Reshaping a minibinder against DinB

The target was the bacterial damage-inducible protein DinB: MIDVRAIQELYRYNRWANARVFEAVSGLTRERFLQDLGSSHPSVRDTLTHIVWAEWIWLQRWRGASPQTVFLATDFPRLDALNARWLEVETEQRAFVESLTVDHLLSMVRYVNLQGQSWQYPLWRQMYHVVNHSSYHRGQVTTMLRQLGTQPVPTDFLVFHDEVESGVA

The starting design was a helical minibinder of 79 residues: MTELERQTVDVIRQVVEVLRENAEAGEGGYSPVLLARLVEEAARLLEVAASGEDRDDEIRLLIERIRILIRYIRDADAH

Predicted complex (target, then binder):
């Protein structure tokens, strides 16, 4: 039922999708990167910060910690600072994903959320949640890019498949 | 009252409202650590605003930080 290779492919997709979004955002002026567009995370900077934070906090949870911290978007006044933080998270996340076994994926992982409540779920469900959550917010960034008059980039899974399939031997 | 002073008053009122929401919550109030951080940022904002110096950029930053914290406190993932 649970396939390590399928989850590893999903996380290769997630890293590819994040990289494409950061590249598309790199074309924005600082003013537009910071511009309040009225979304739940009101700017491109706020939304990307939330993506990076969520991928970071879930990785901490999988490693047995439950930090009660958030990333404040104001700590990332420019994209290069945020991108540097993402690359740190990506490096650690990739190492975690590469070490997976079926037994790990089936194991129950306990954590404490920001409200102090304890939860537990199989690791594989938490890993699905992270990619789904990032995809949701990448869709918000796509909408913001269109509102700013810039061309969004496709992050569809099948676009990933077509672009990366030839590179997977 | 300047626009920045109005925004300062407004954000402090929002901090008070978050604290009231937490006090009125039964089980499952807000994160105590994030609430403490919110109050610390609010105290810093008031200190800077009261300094009598032209620190408008710092005031704008603190207002933005407080708004972000309020969002995270209210919208924290239930899971």
């Amino acid at each position: 039922m649970i396939d390590v290779r399928a989850i590893q492919e999903l996380y290769r997709y997630n890293r590819w999708a994040n990289a494409r979004v950061f590249e598309a955002v790199s074309g924005l002026t600082r003013e537009r990167f910071l511009q309040d567009l009225g979304s739940s995370h009101p700017s491109v900077r706020d939304t990307l910060t939330h993506i990076v934070w969520a991928e970071w906090i879930w990785l901490q949870r999988w490693r047995g910690a439950s930090p009660q911290t958030v990333f404040l978007a104001t700590d990332f006044p420019r994209l290069d600072a945020l991108n540097a933080r993402w690359l740190e998270v990506e490096t650690e996340q990739r190492a975690f994903v590469e070490s997976l076994t079926v037994d790990h994926l089936l194991s129950m992982v306990r954590y404490v959320n920001l409200q102090g409540q304890s939860w537990q779920y199989p690791l594989w469900r938490q890993m699905y949640h992270v990619v789904n959550h990032s995809s949701y917010h990448r869709g918000q960034v796509t909408t913001m890019l269109r509102q700013l008059g810039t061309q969004p980039v496709p992050t569809d899974f099948l676009v990933f498949h077509d672009e990366v399939e030839s590179g997977v031997a | 009252m300047t626009e920045l002073e109005r925004q300062t008053v407004d954000v402090i009122r929002q901090v008070v409202e978050v604290l009231r929401e937490n006090a009125e919550a039964g089980e499952g109030g807000y994160s105590p650590v994030l609430l403490a951080r919110l109050v610390e940022e609010a105290a810093r904002l008031l200190e800077v605003a009261a300094s009598g110096e032209d620190r408008d950029d710092e005031i704008r930053l603190l207002i933005e930080r407080i708004r972000i914290l309020i969002r995270y406190i209210r919208d924290a993932d239930a899971h």

The site on the target included a stretch from Q68 to D75, with hydrophobic side chains at V70 and L72, a largely polar patch around H41, R45, D46 and H50, and the strands and loop from Y111 to Y121. At the start, binder L34 and Y72 lay against target V70, and binder R37, I68 and L69 against target L72. Binder E64 and R65 formed salt bridges with target R45 and D75, respectively, and the binder's tail reached the strands. All structures and binding effects here were computed, and none of these binders was made or tested. Each mutant was built on the running best, initially the starting design.

The first mutant changed E to K at position 64, Y to R at 72 and A to R at 78. Its predicted affinity, set against the running best, came out far behind. No reliable complex emerged, so the new contacts were unknown. A lysine in place of binder E64 could have been repelled by target R45, but that effect was not isolated.

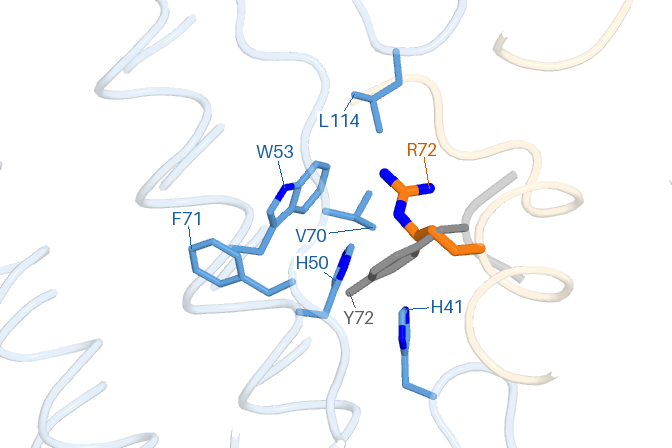
Y to R at binder position 72, with the old side chain in gray, the new one in orange, and target residues including H50, W53 and V70 in blue. These views use one predicted model apiece and draw its polar contacts as dashes; some don't hold up in repeat predictions, and the text doesn't count them.

With L to F at position 34, Y to N at 72 and H to W at 79, predicted binding went sharply down. Binder F34 spread over target Q68, T69, V70 and L114, but the small, polar N72 only grazed target V70. Binder W79 lay against target W58 and Y121, giving up the histidine's hydrogen bonds to target Y111 and Y121. The added aromatic packing apparently could not make up for these losses.

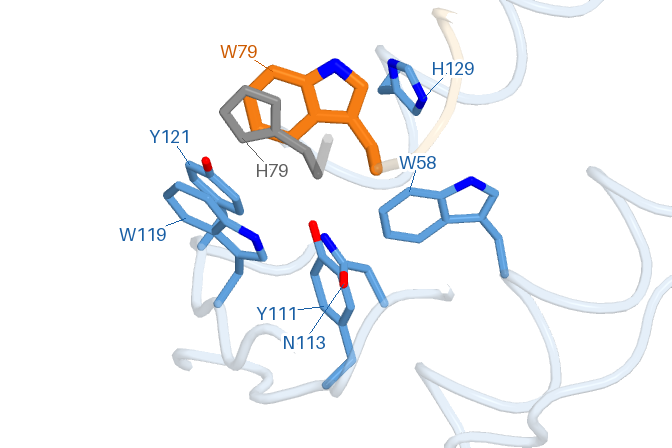
H to W at binder position 79, with target W58, Y111, W119 and Y121.

Changing A to D at position 76 and H to Q at 79 pushed predicted binding upward. The alanine had only brushed target Q115, whereas the aspartate rested against target H50, a plausible partner for an acidic group. The glutamine, polar like the histidine, kept the hydrogen bonds to target Y111 and Y121. Binder Y72 also gained packing with target L114. Either substitution could have supplied the benefit, and both were carried forward.

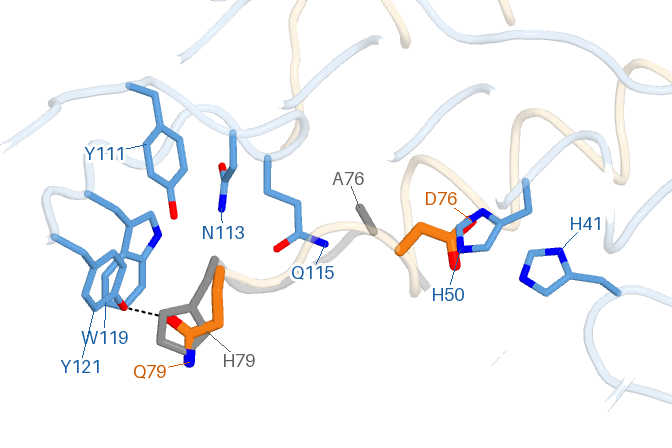
H to Q at binder position 79 and A to D at 76, with target H50, Y111, Q115 and Y121.

After R to K at position 37 and Q to T at 79, the modelled hold on the target was looser than that of the running best. The lysine scarcely reached target L72. The shorter threonine kept the backbone hydrogen bond to target Y111 but lost the bond to target Y121. Nearby, binder D77 lost its packing with target W53 and its salt bridge to target R61, so part of the cost may have been indirect.

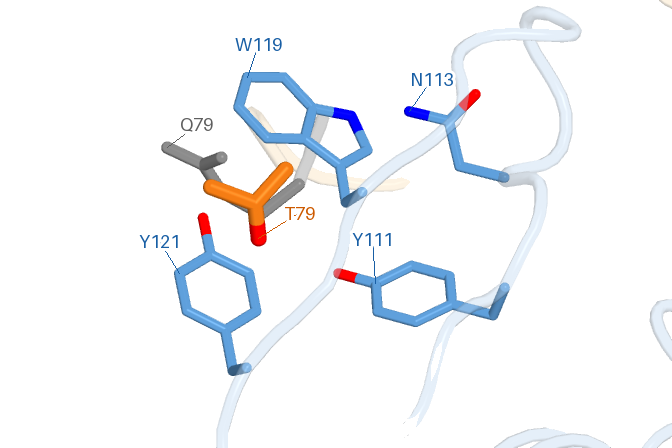
Q to T at binder position 79, with target Y111, N113, W119 and Y121.

Together, L to A at position 34, R to G at 37 and I to A at 73 conferred greatly diminished predicted binding. Binder A34 no longer covered target V70 and hardly met target L114, while the glycine left target L72. Position 73 stayed marginal. Lost hydrophobic packing was a likely cause, and glycine may also have destabilized the binder's second helix.

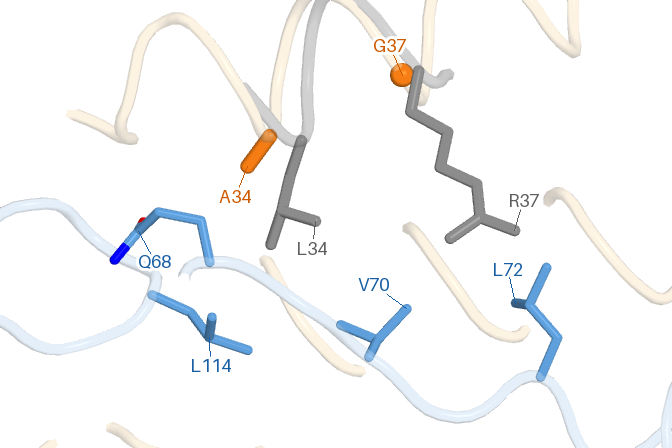
L to A at binder position 34 and R to G at 37, with target Q68, V70, L72 and L114.

The next mutant carried V to M at position 33, E to Y at 64 and A to I at 78. Its computed affinity fell far behind the running best. The methionine met target Q68 as the valine had. The tyrosine hydrogen-bonded to target D46 but had no charge to pair with target R45. The isoleucine traded a backbone hydrogen bond to target N113 for packing with target W53, and binder D77 lost its contacts with target W53 and R61. The broken salt bridges plausibly contributed.

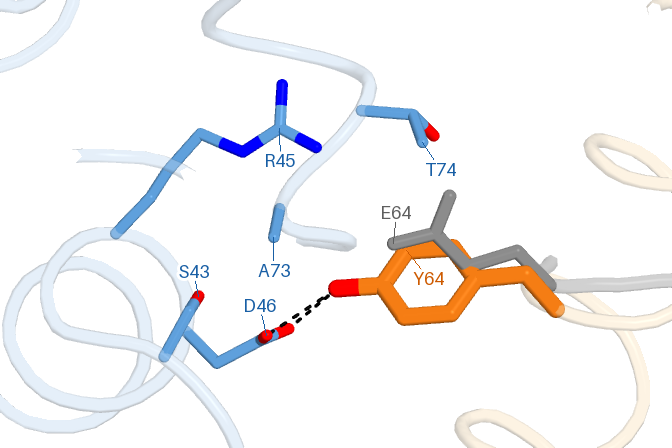
E to Y at binder position 64, with target R45, D46 and T74.

With L to V at position 69, D to A at 76 and Q to Y at 79, predicted binding was down against the running best. The valine still met target L72, but the alanine gave up target H50. The bulky tyrosine moved to target W58 and H129, abandoning the hydrogen bonds to target Y111 and Y121. As with tryptophan, a large ring seemed to draw the tail out of its earlier position.

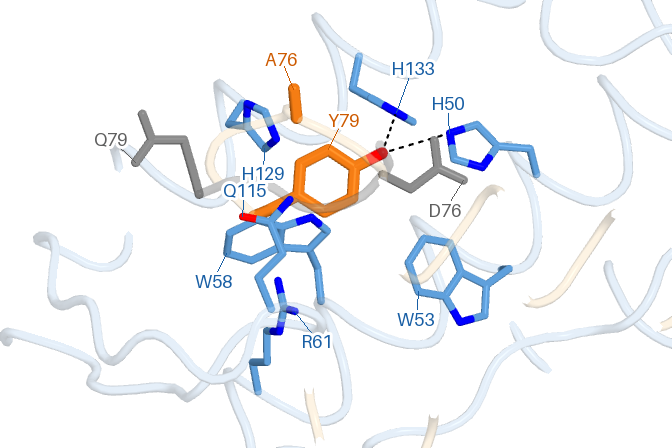
Q to Y at binder position 79 and D to A at 76, with target H50, W58, Q115 and H129.

Changing L to I at position 34, R to P at 74 and Q to M at 79 drove predicted binding steeply downward. The isoleucine kept target V70 but lost target L114, and the methionine lay against target Y121 without hydrogen-bonding to it. Position 74 had little contact before or after, but proline lacks the backbone NH that a helix needs and may have distorted the binder's third helix.

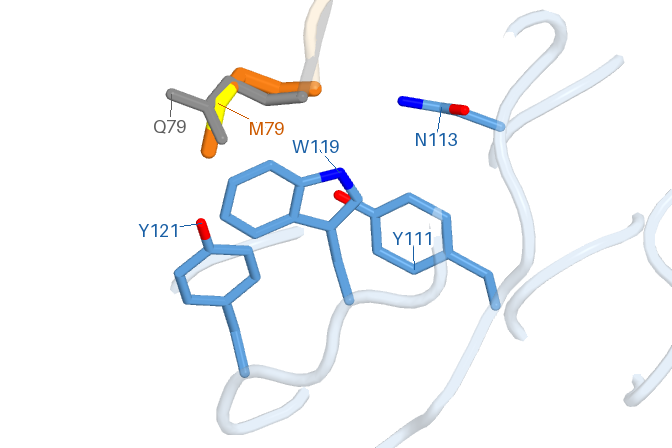
Q to M at binder position 79, with target Y111, W119 and Y121.

After L to V at position 34, E to V at 64 and Q to E at 79, the expected hold on the target was far looser. This mutant could not be placed with confidence, so no new contacts explained the result. On chemical grounds, valine offered less reach at 34 and could not replace the salt bridge from binder E64 to target R45.

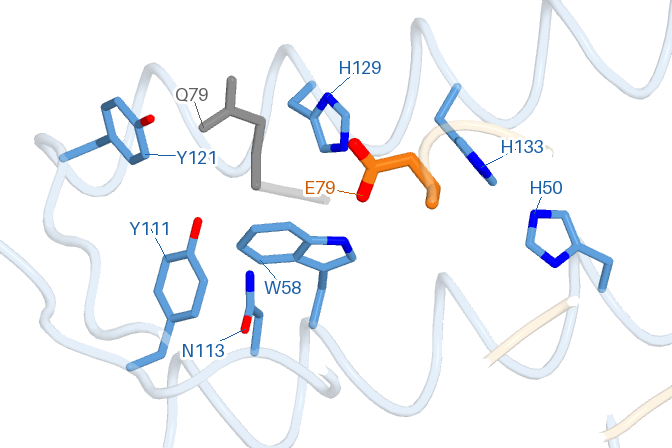
Q to E at binder position 79, with the mutant laid onto the earlier design's pose beside target Y111, N113 and Y121.

The combination of L to I at position 34, R to V at 65 and D to E at 77 conferred diminished predicted binding. The isoleucine lost target V70, and the valine lost the arginine's hydrogen bond to target T74 and salt bridge to target D75. Binder D77 had engaged target W53, R61, N113 and L114, whereas the longer glutamate hydrogen-bonded to target H50, H133 and H137. Those new bonds apparently did not repay the losses.

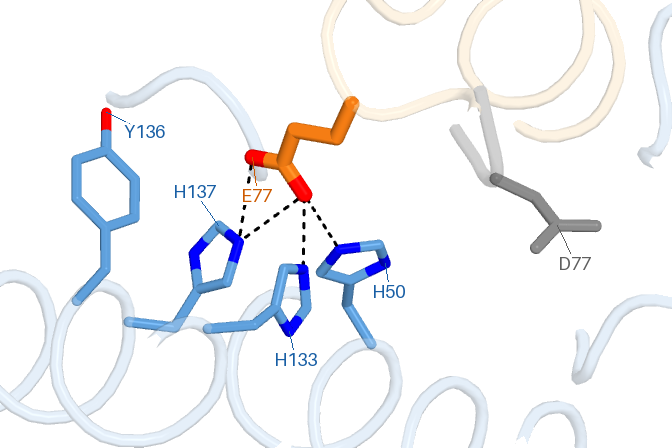
D to E at binder position 77, with the old binder laid onto the new pose beside target H50, H133 and H137.

Next came Y to P at position 30, A to E at 36 and R to K at 71. The predicted affinity came out ahead of the running best. The proline sat in a loop at the fringe of the interface, and position 36 made no lasting contact. The lysine exchanged a hydrogen bond to the backbone of target S40 for packing along target S40 and H41. Binder Y72 gained packing and a hydrogen bond with target H50, and binder Q79 a backbone hydrogen bond to target W119, suggesting a better overall seating. All three substitutions were carried forward.

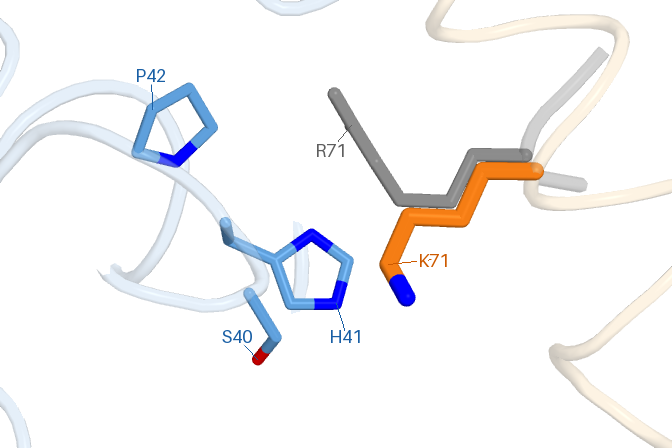
R to K at binder position 71, with target S40, H41 and P42.

With R to F at both positions 37 and 74, predicted binding was about flat. Binder F37 covered target L72 as the arginine had, suggesting that this contact needed no charge. Binder F74 gained a backbone hydrogen bond to target Q115, while binder Y72 lost its hold on target H50. Gains and losses may have cancelled, and the running best stayed as it was.

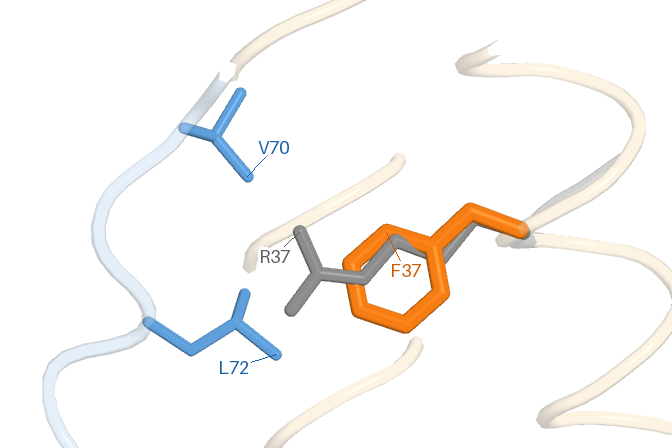
R to F at binder position 37, with target V70 and L72.

Changing R to Y at position 65, L to F at 69 and D to E at 76 pushed predicted binding far downward. No dependable bound arrangement was found, leaving the cause uncertain. Tyrosine could not reproduce the salt bridge to target D75, and phenylalanine might have crowded target L72.

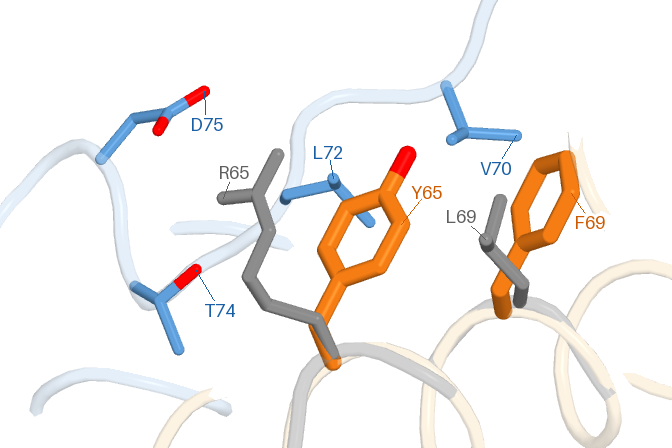
R to Y at binder position 65 and L to F at 69, with the mutant laid onto the earlier design's pose beside target L72, T74 and D75.

After E to L at position 64, K to H at 71 and D to L at 77, the modelled hold was looser than that of the running best. Binder L64 kept target T74 but lost the salt bridge to target R45, and the histidine kept target H41 but not S40. Binder L77 retained none of the aspartate's contacts, and its neighbors at 76 and 78 lost backbone hydrogen bonds. Leucine seemed a poor replacement for acids that had faced target arginines.

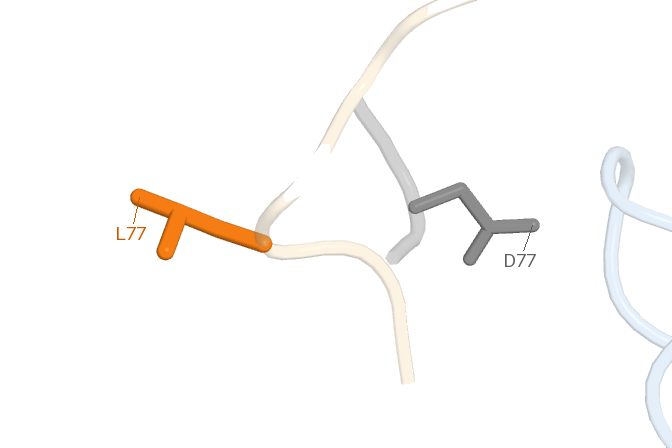
D to L at binder position 77, with the old binder laid onto the new pose and no target residue near enough to draw.

Together, L to H at position 34 and I to L at both 68 and 73 conferred much weaker predicted binding. Both leucines preserved the isoleucines' contacts, but the more polar histidine only skimmed target V70 and L114. Binder Y72 also lost target H50. The contacts pointed toward position 34, although the altered shapes at 68 and 73 could have mattered too.

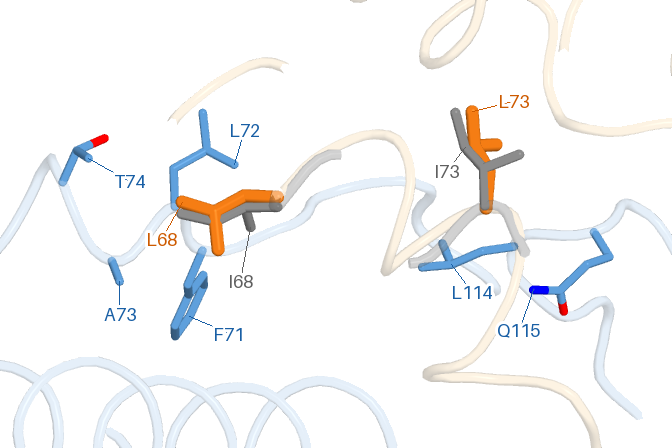
I to L at binder positions 68 and 73, with target L72, A73 and Q115.

Another mutant changed E to Q at position 24, R to Q at 37 and Q to R at 79. Its computed affinity, set against the running best, came out ahead. Position 24 made no stable contact, and binder Q37 largely released target L72. Binder R79 lost the hydrogen bond to target Y121, but its backbone bonded to target N113 as well as Y111 and W119. Better anchoring of the tail may have outweighed the losses, which included the packing of binder D76 against target H50. All three substitutions were carried forward.

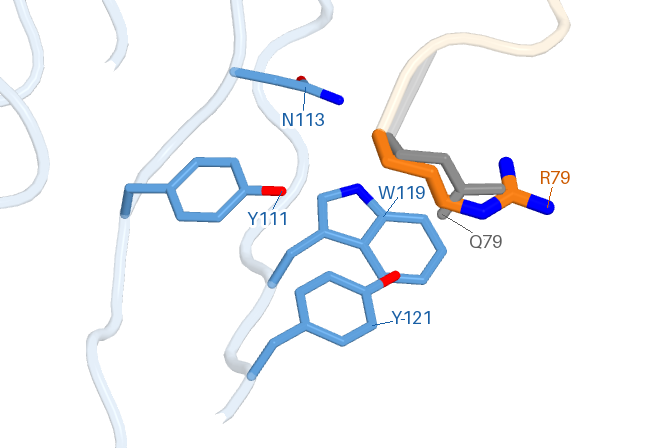
Q to R at binder position 79, with target Y111, N113, W119 and Y121.

With G to L at position 28, S to N at 31 and R to W at 65, predicted binding dropped far below the running best. The leucine found no steady partner. The asparagine hydrogen-bonded to target Q68 but lost the serine's backbone pairing with target L114. The tryptophan lay over target V70 and L72, forfeiting the polar links to target T74 and D75, and its bulk may explain why binder L69 lost target L72.

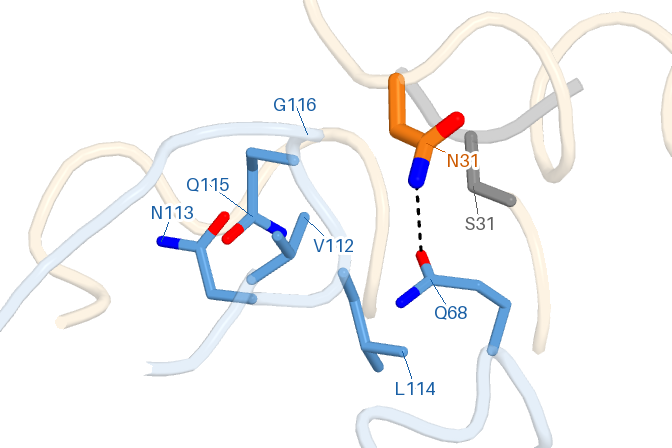
S to N at binder position 31, with target Q68, L114 and Q115.

Changing S to L at position 31, E to N at 41 and Y to E at 72 sent predicted binding sharply downward. The backbone pairing with target L114 was again lost, as was the faint contact of position 41 with target L72. Binder E72 kept target V70 and Q115 but lost the tyrosine's contacts with target H50, W53 and L114. A charged side chain probably suited this partly hydrophobic surface less well than an aromatic ring.

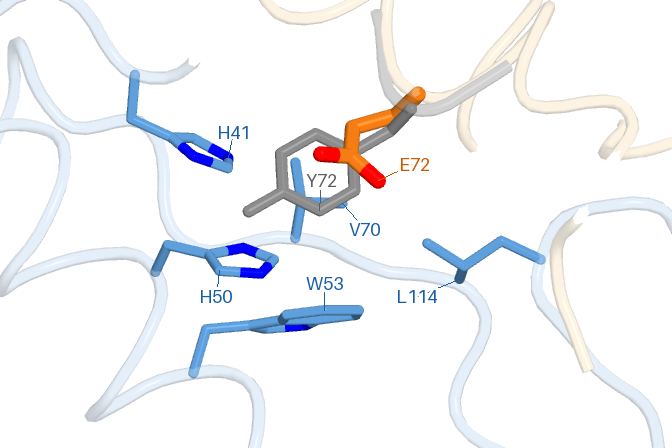
Y to E at binder position 72, with target H50, W53, V70 and L114.

The best design overall carried E to Q at position 24, Y to P at 30, A to E at 36, R to Q at 37, R to K at 71, A to D at 76 and H to R at 79, the last by way of glutamine. It was predicted to bind far better than the start, with a confidently modelled interface.

Its sequence was: MTELERQTVDVIRQVVEVLRENAQAGEGGPSPVLLEQLVEEAARLLEVAASGEDRDDEIRLLIERIRILIKYIRDDDAR

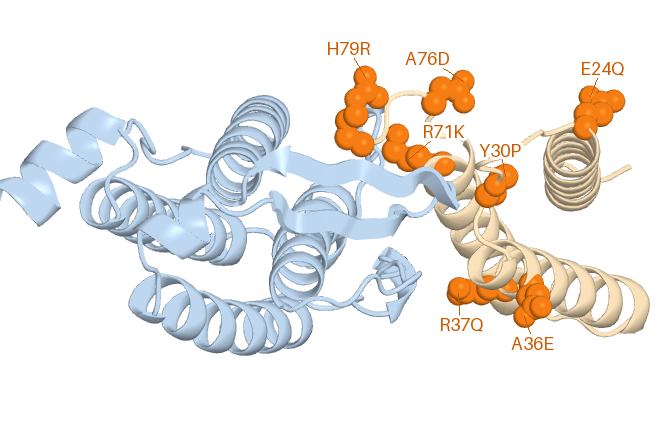
The final complex, with the target in pale blue, the binder in pale orange and the side chains that differ from the start as orange spheres.

Because substitutions always came in groups, the preferences of single positions remained inferences. The predictions favored a hydrophobic center, with binder L34 against target Q68 and L114, binder I68 and L69 against target L72, and binder L61 against target T74. They favored tyrosine at binder position 72, which offered both a ring for packing and a hydrogen bond to target H50. Beside these they favored matched charges: an acid at binder position 64 for target R45, and arginine at 65 for target D75.

At the edges, the predictions favored serine at binder position 31, with its backbone paired to target L114, lysine at 71 against target H41, and a long polar residue such as arginine or glutamine at 79, with its backbone bonded to the target's strands. Aspartates at binder positions 76 and 77 were retained, though neither was among the main contacts of the final interface, and position 37 tolerated varied chemistry. The changes to avoid, by these predictions, were removing the salt bridges, replacing binder S31, L34 or Y72, putting tryptophan or tyrosine at 79, and placing glycine or proline within the contacting helices.